# Nanobody mutations at the interface with a YbjN domain-containing protein

The target was a YbjN domain-containing protein from an unclassified Desulfosporosinus.

Target sequence: MTGGRIYQVQEILDHEGWNYERKDNDILLVASFRTKKWKMVISCEGERRVCCFSVFPWACSEDKLIGIWEALNELNLAQRIGCFMINTADRRVVYRCGIHILDEYTSYEYIKEVLLSSVALVNANWDKVYSVIYGAG

Starting nanobody (numbered sequentially): QVQLVESGGGLVQAGGSLRLSCGASGTISLIFIMGWYRQASGKQRELVASILFDGNTDYADSVKGRFTISRDNAKNTVYLQMNSLKPEDTAVYYCKAESVGSERSAAYWGQGTQVTVSS

All structures and binding effects here were computed, and only experiments could confirm them.

## CDR3 and the target's W18

With S102->L installed in CDR3, the nanobody was predicted to be a far inferior binder. S102 had rested against target W18 and hydrogen-bonded to the backbone of target N19. Leucine lacks the hydroxyl for such a bond and needs more room, which may be why the variant could not be placed reliably. The starting design remained the baseline.

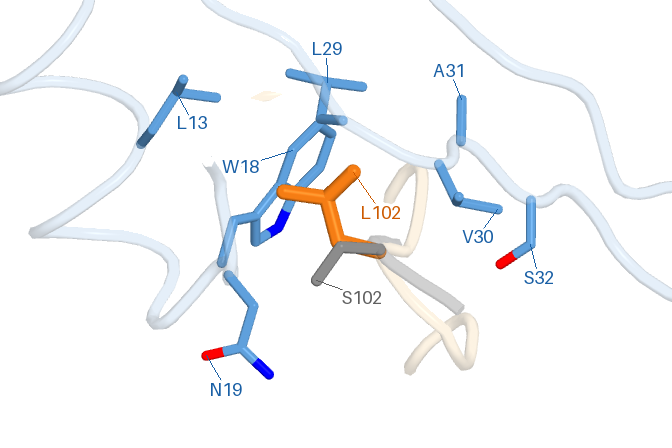
S102->L near target W18 and N19, with the old side chain gray, the new one orange and target residues blue. Only one of the repeated predictions is pictured each time, with dashes for its possible hydrogen bonds; the text follows the consensus of the predictions, so the two can differ.

Binding-wise, the V100->L/S105->T variant, also in CDR3, was predicted to be improved, and it became the baseline. L100 kept valine's contacts with target W18 and V119, added F33 and made a backbone hydrogen bond to W18. Its longer reach plausibly suited this hydrophobic patch. T105 only grazed target E16, whereas serine had engaged target S32, F33 and R34.

The whole pose moved, costing binder E98 its salt bridge with target R34. In exchange, CDR1 gained a backbone hydrogen bond from T27 to target K112, and its I28 settled against target E11 and I12. Neither mutation was tested alone, so the credit belonged to the pair.

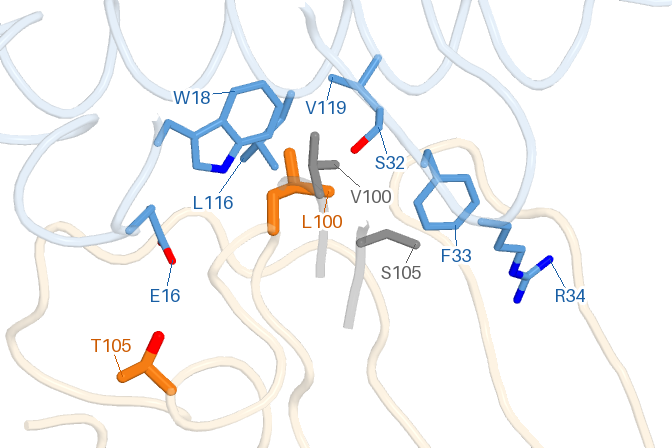
V100->L/S105->T with target E16, W18, F33, R34 and V119.

## The hydrophobic center

In simulations of the complex, the CDR1 variant F32->V was predicted to bind less favorably than the baseline. The phenylalanine had spanned target F33, L116, V119 and A120, but valine reached only F33 and V119. The pose shifted, and binder I28 lost target E11 and I12. Valine was probably too small to cover this surface.

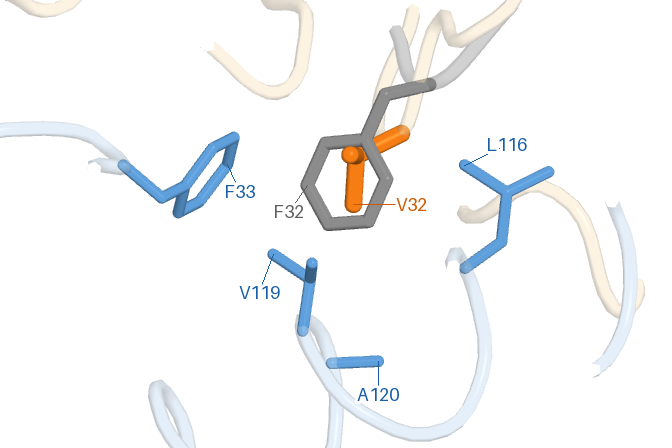
F32->V with target F33, L116, V119 and A120.

With L30->I/L100->I installed, the nanobody came out far inferior in predicted binding. L30 in CDR1 had nestled among target I12, E16, K112, L115 and L116, with a backbone hydrogen bond to E16. Isoleucine kept only the packing against E16 and L116. I100 traded target F33 for L115 and lost its bond to W18. The pose moved, and regaining the binder's salt bridge to target R34 did not compensate. Since these residues are isomers, shape was the likely problem, though at which position was unclear.

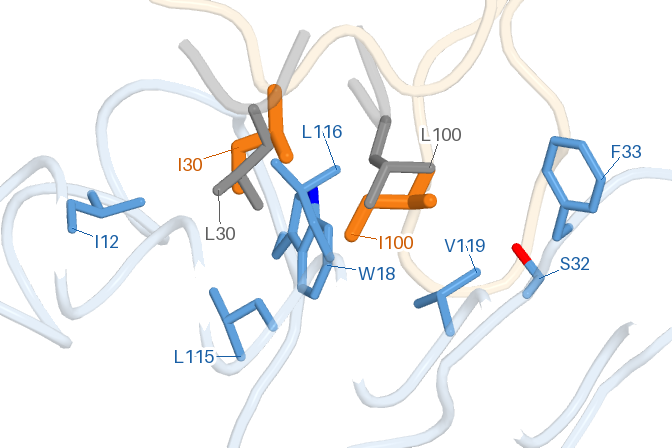
L30->I/L100->I with target I12, W18, F33, L115, L116 and V119.

Predicted binding of the L100->E/G101->F variant was severely impaired, and no dependable pose emerged. Glutamate put a charge where leucine had lain against target W18, F33 and V119. Phenylalanine added bulk to a glycine whose backbone had bonded to target E16. Either could have disrupted CDR3.

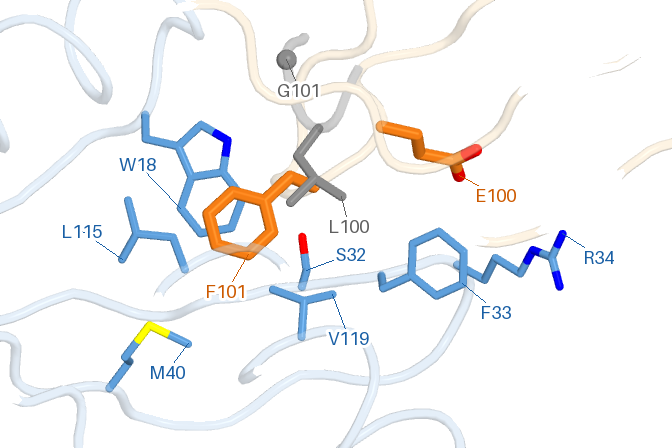
L100->E/G101->F laid onto the baseline pose, with target W18, F33 and V119.

## Contacts across all three loops

In complex with the target, T27->R/D54->I was computed to bind far less favorably than the baseline. T27 had made a backbone hydrogen bond to target K112, and D54 in CDR2 had touched target A120. The variant had no trustworthy pose to inspect. Arginine near a lysine might have been repelled, but the two effects could not be separated.

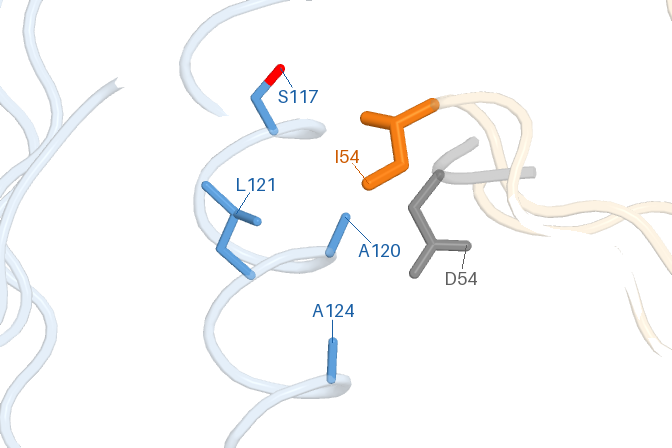
D54->I with target S117, A120, L121 and A124.

With I28->Q/L30->F installed, the nanobody was expected to be a much weaker binder. I28 had lain against target E11, I12 and H15, beside the site holding binder L30. Glutamine made the first position polar, and phenylalanine may have crowded the second, but no reliable placement was found to check either idea.

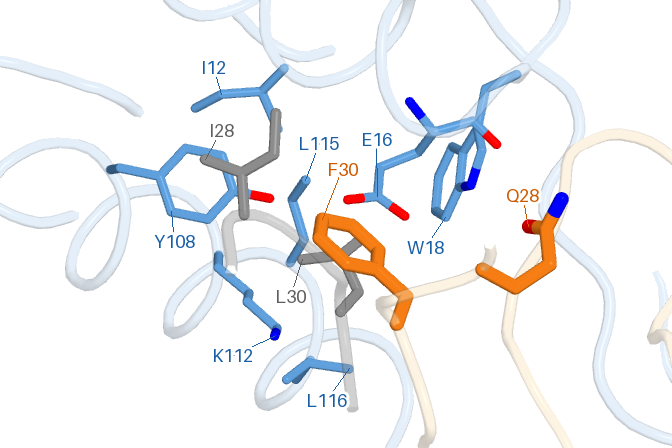
I28->Q/L30->F with target I12, E16, K112, L115 and L116.

For binding, the CDR3 variant S99->T/G101->A was computed to be badly impaired. T99 preserved serine's hydrogen bond to target E16, while A101 packed against E16 in place of glycine's backbone bond. Binder L100 even gained target L116. These modest differences did not explain so large a drop, although the loop may have needed glycine's conformational freedom.

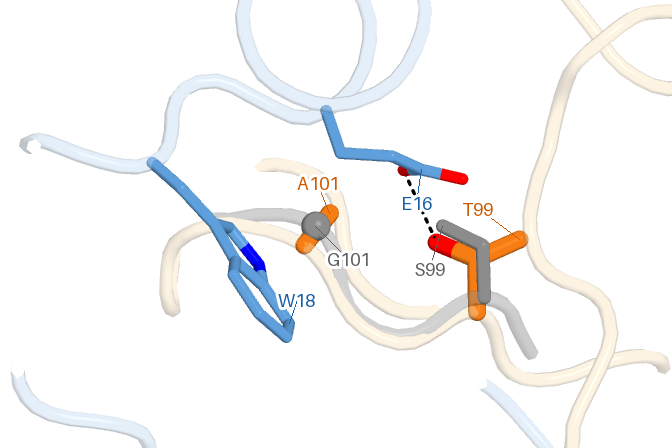
S99->T/G101->A with target E16 and W18.

The D54->F/G101->D variant was predicted to bind much less favorably than the baseline and found no convincing pose. A large ring replaced the aspartate beside target A120, and a carboxylate replaced the glycine bonded to target E16. Crowding and charge repulsion were both plausible.

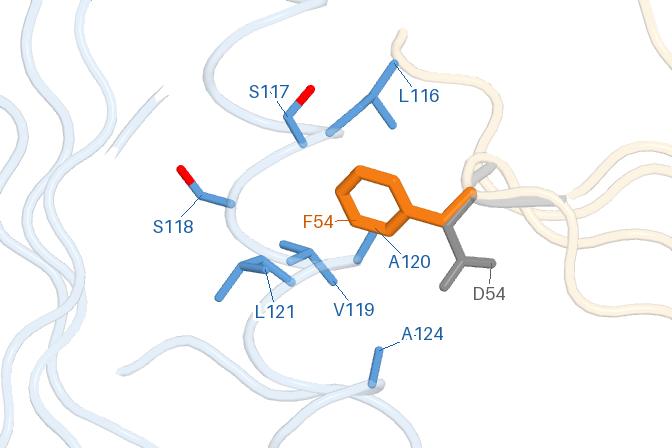
D54->F in the variant laid onto the baseline pose, with target S117, A120 and A124.

With T27->K/F32->Y installed in CDR1, the prediction was for a far inferior binder. Y32 retained phenylalanine's contacts with target F33, L116, V119 and A120. K27, however, lay against and bonded to target H15 instead of K112, and in the shifted pose binder I28 lost target E11, I12 and H15. That suggested trouble around position 27, without clearing the tyrosine.

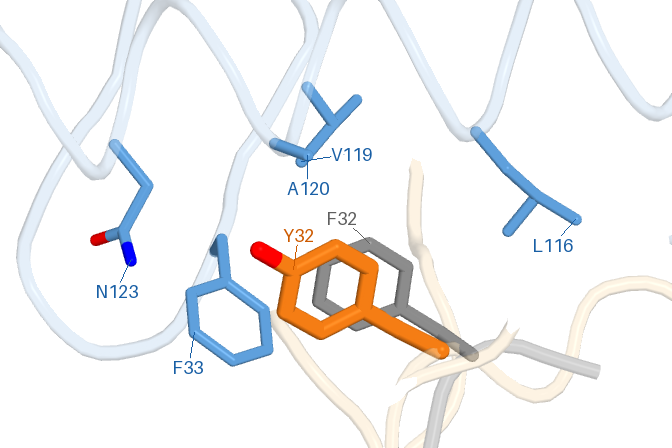
F32->Y with target F33, L116, V119, A120 and N123.

Binding-wise, L30->M/G101->R was predicted to be heavily impaired, with no well-defined complex. Methionine kept position 30 hydrophobic but changed the shape presented to target I12, L115 and L116. Arginine might have paired with target E16, which the glycine backbone had engaged, yet no benefit appeared. Like every other replacement of G101, it came with a second mutation, leaving the cause open.

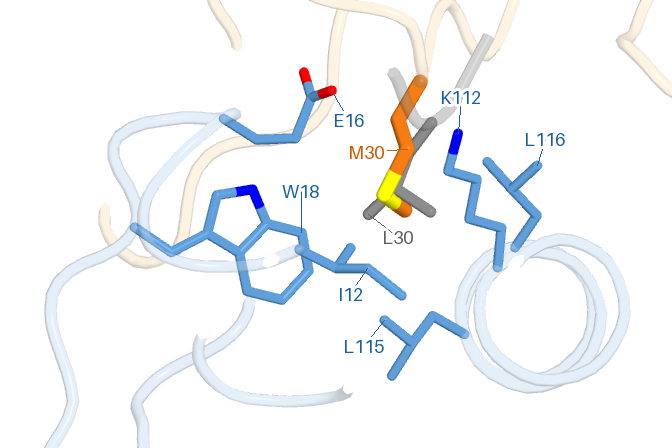
L30->M with target I12, E16, K112, L115 and L116.

## CDR1 and its target partners

In simulations, I33->M was predicted to bind less favorably than the baseline. The binder's isoleucine had leaned on the ring of target F33, whereas methionine made no lasting contact with the target. The stiffer, branched side chain presumably held that position better.

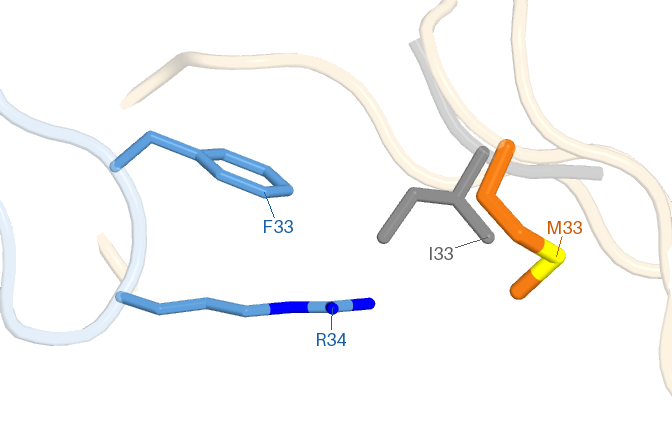
Binder I33->M with target F33 and R34.

With L30->N installed, the nanobody was modelled as a far poorer binder, with no credible pose. This trial isolated position 30. Asparagine is close to leucine in size, but its polar amide was probably a poor partner for target I12, L115 and L116.

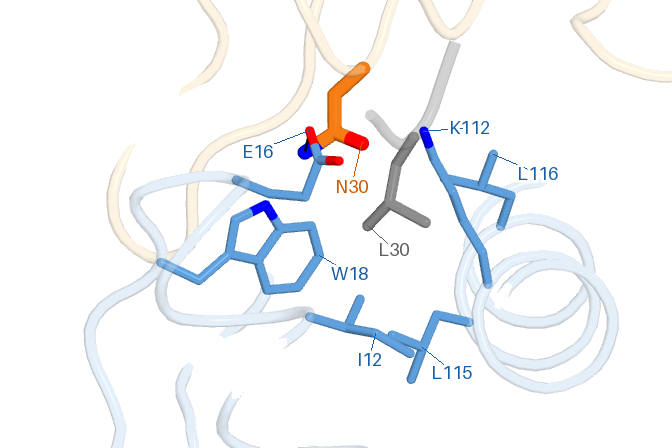
L30->N with target I12, E16, K112, L115 and L116.

Expected binding of the L30->H/S102->L variant was greatly impaired, and its placement was uncertain. Histidine brought a polar ring to leucine's largely hydrophobic site. S102 had by now been making a backbone-to-backbone hydrogen bond with target E16. Leucine there had already fared badly in the starting design, so either mutation could have been responsible.

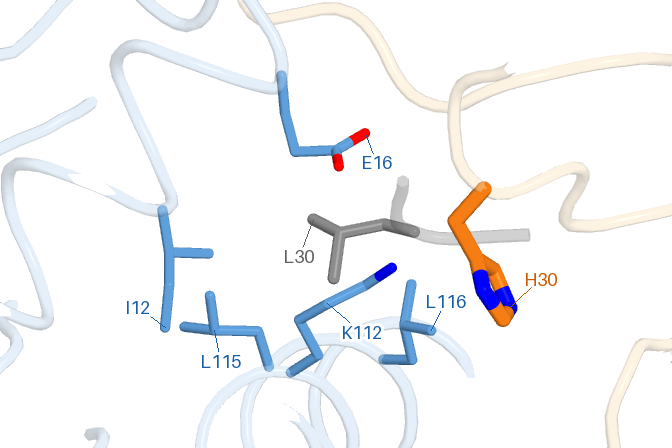
L30->H with target I12, E16, K112, L115 and L116.

The I28->N variant was computed to bind far less favorably than the baseline. Isoleucine's packing against target E11, I12 and H15 gave way to a backbone hydrogen bond to H15. As the pose shifted, binder T27 lost target K112 and binder L30 lost target L115. Nonpolar surface at position 28 apparently helped seat the neighboring residues.

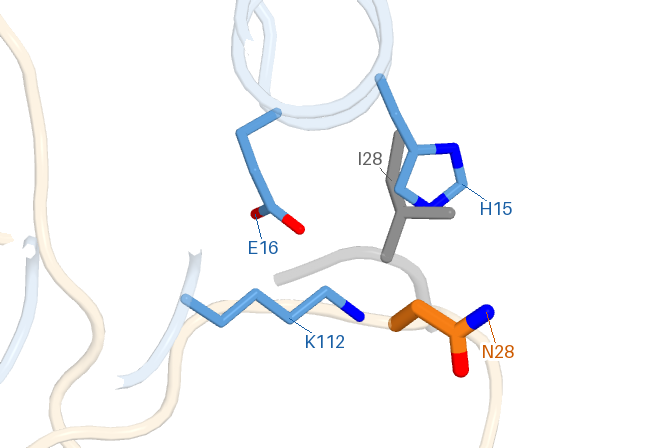
I28->N with target H15, E16 and K112, the old binder laid onto the new pose.

With I28->S/L30->K installed, the nanobody was predicted to be far inferior and could not be positioned with any certainty. Serine offered little surface to target I12 and H15, while lysine brought a positive charge close to target L116 and K112. Both resembled the unfavorable asparagine substitutions in sacrificing hydrophobic contact.

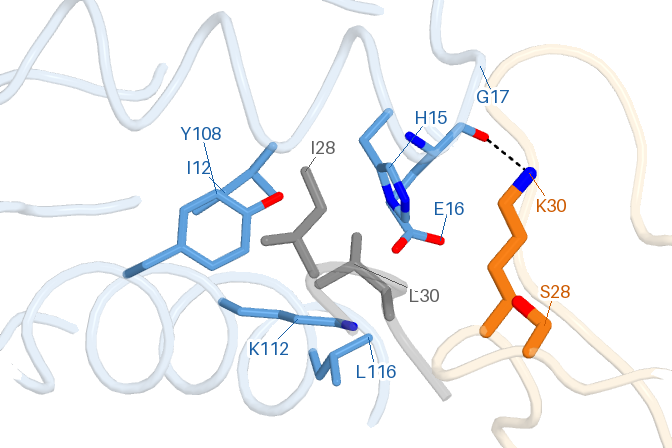
I28->S/L30->K with target I12, H15, E16, K112 and L116.

Binding-wise, I28->Y was predicted to be improved, and it became the baseline. Tyrosine kept the contacts with target E11, I12 and H15 and extended to target Y108. Binder T27 also gained Y108, and binder G26 made a backbone hydrogen bond to target K112, although G101 lost its bond to target E16. The broad ring likely supplied the packing surface that the smaller polar residues lacked.

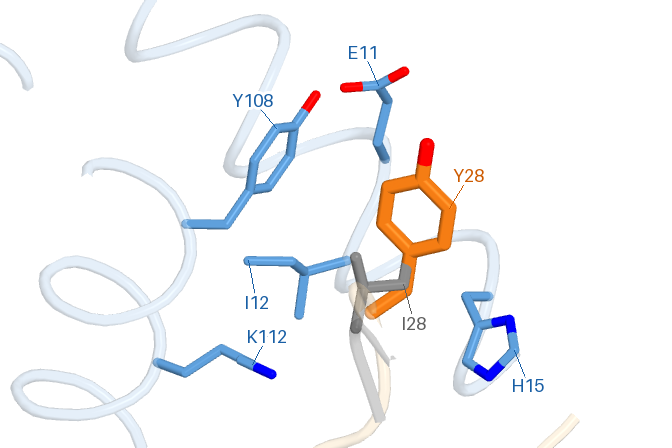
I28->Y with target E11, I12, H15, Y108 and K112.

## What the target wants from a binder

The best design carried I28->Y/V100->L/S105->T. It was predicted to bind far better than the starting nanobody, with a confidently modelled interface.

Final sequence: QVQLVESGGGLVQAGGSLRLSCGASGTYSLIFIMGWYRQASGKQRELVASILFDGNTDYADSVKGRFTISRDNAKNTVYLQMNSLKPEDTAVYYCKAESLGSERTAAYWGQGTQVTVSS

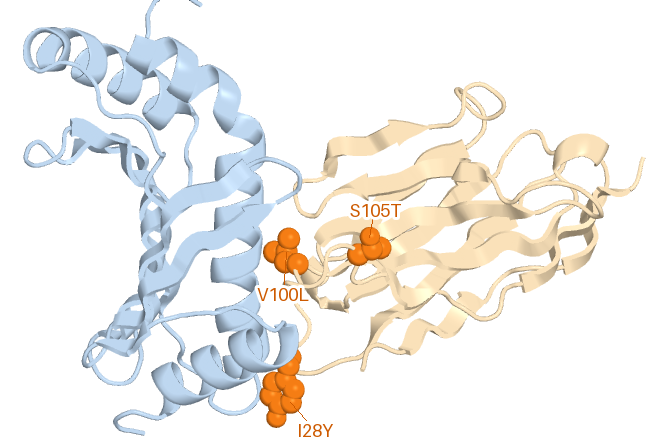
The final complex, with the target pale blue, the binder pale orange and side chains differing from the start as orange spheres.

The predictions favored hydrophobic side chains of particular shapes, mostly in CDR1. Binder position 28 did best with tyrosine against target E11, I12, H15 and Y108. Position 30 favored leucine among target I12, L115 and L116, though only asparagine was tested there alone. Position 32 favored phenylalanine across target F33, L116, V119 and A120, and position 33 favored isoleucine against target F33. In CDR3, leucine at 100, introduced together with T105, covered target W18, F33 and V119.

Around these, the favored design bonded to target K112 through the backbones of G26 and T27, and to target E16 through the L30 backbone, S99 and the S102 backbone. CDR2 contributed D54 and the unmutated F53, which lay along target E113, L116, S117 and A120.

The clearest predicted liabilities were asparagine at binder 28 or 30, valine at 32, methionine at 33 and leucine at 102. Paired mutations also argued, less directly, against positive charge at 27, hydrophobic bulk at 54, negative charge at 100 and replacing G101. A salt bridge to target R34 appeared dispensable, since predicted binding improved as it was lost and was not rescued when it returned.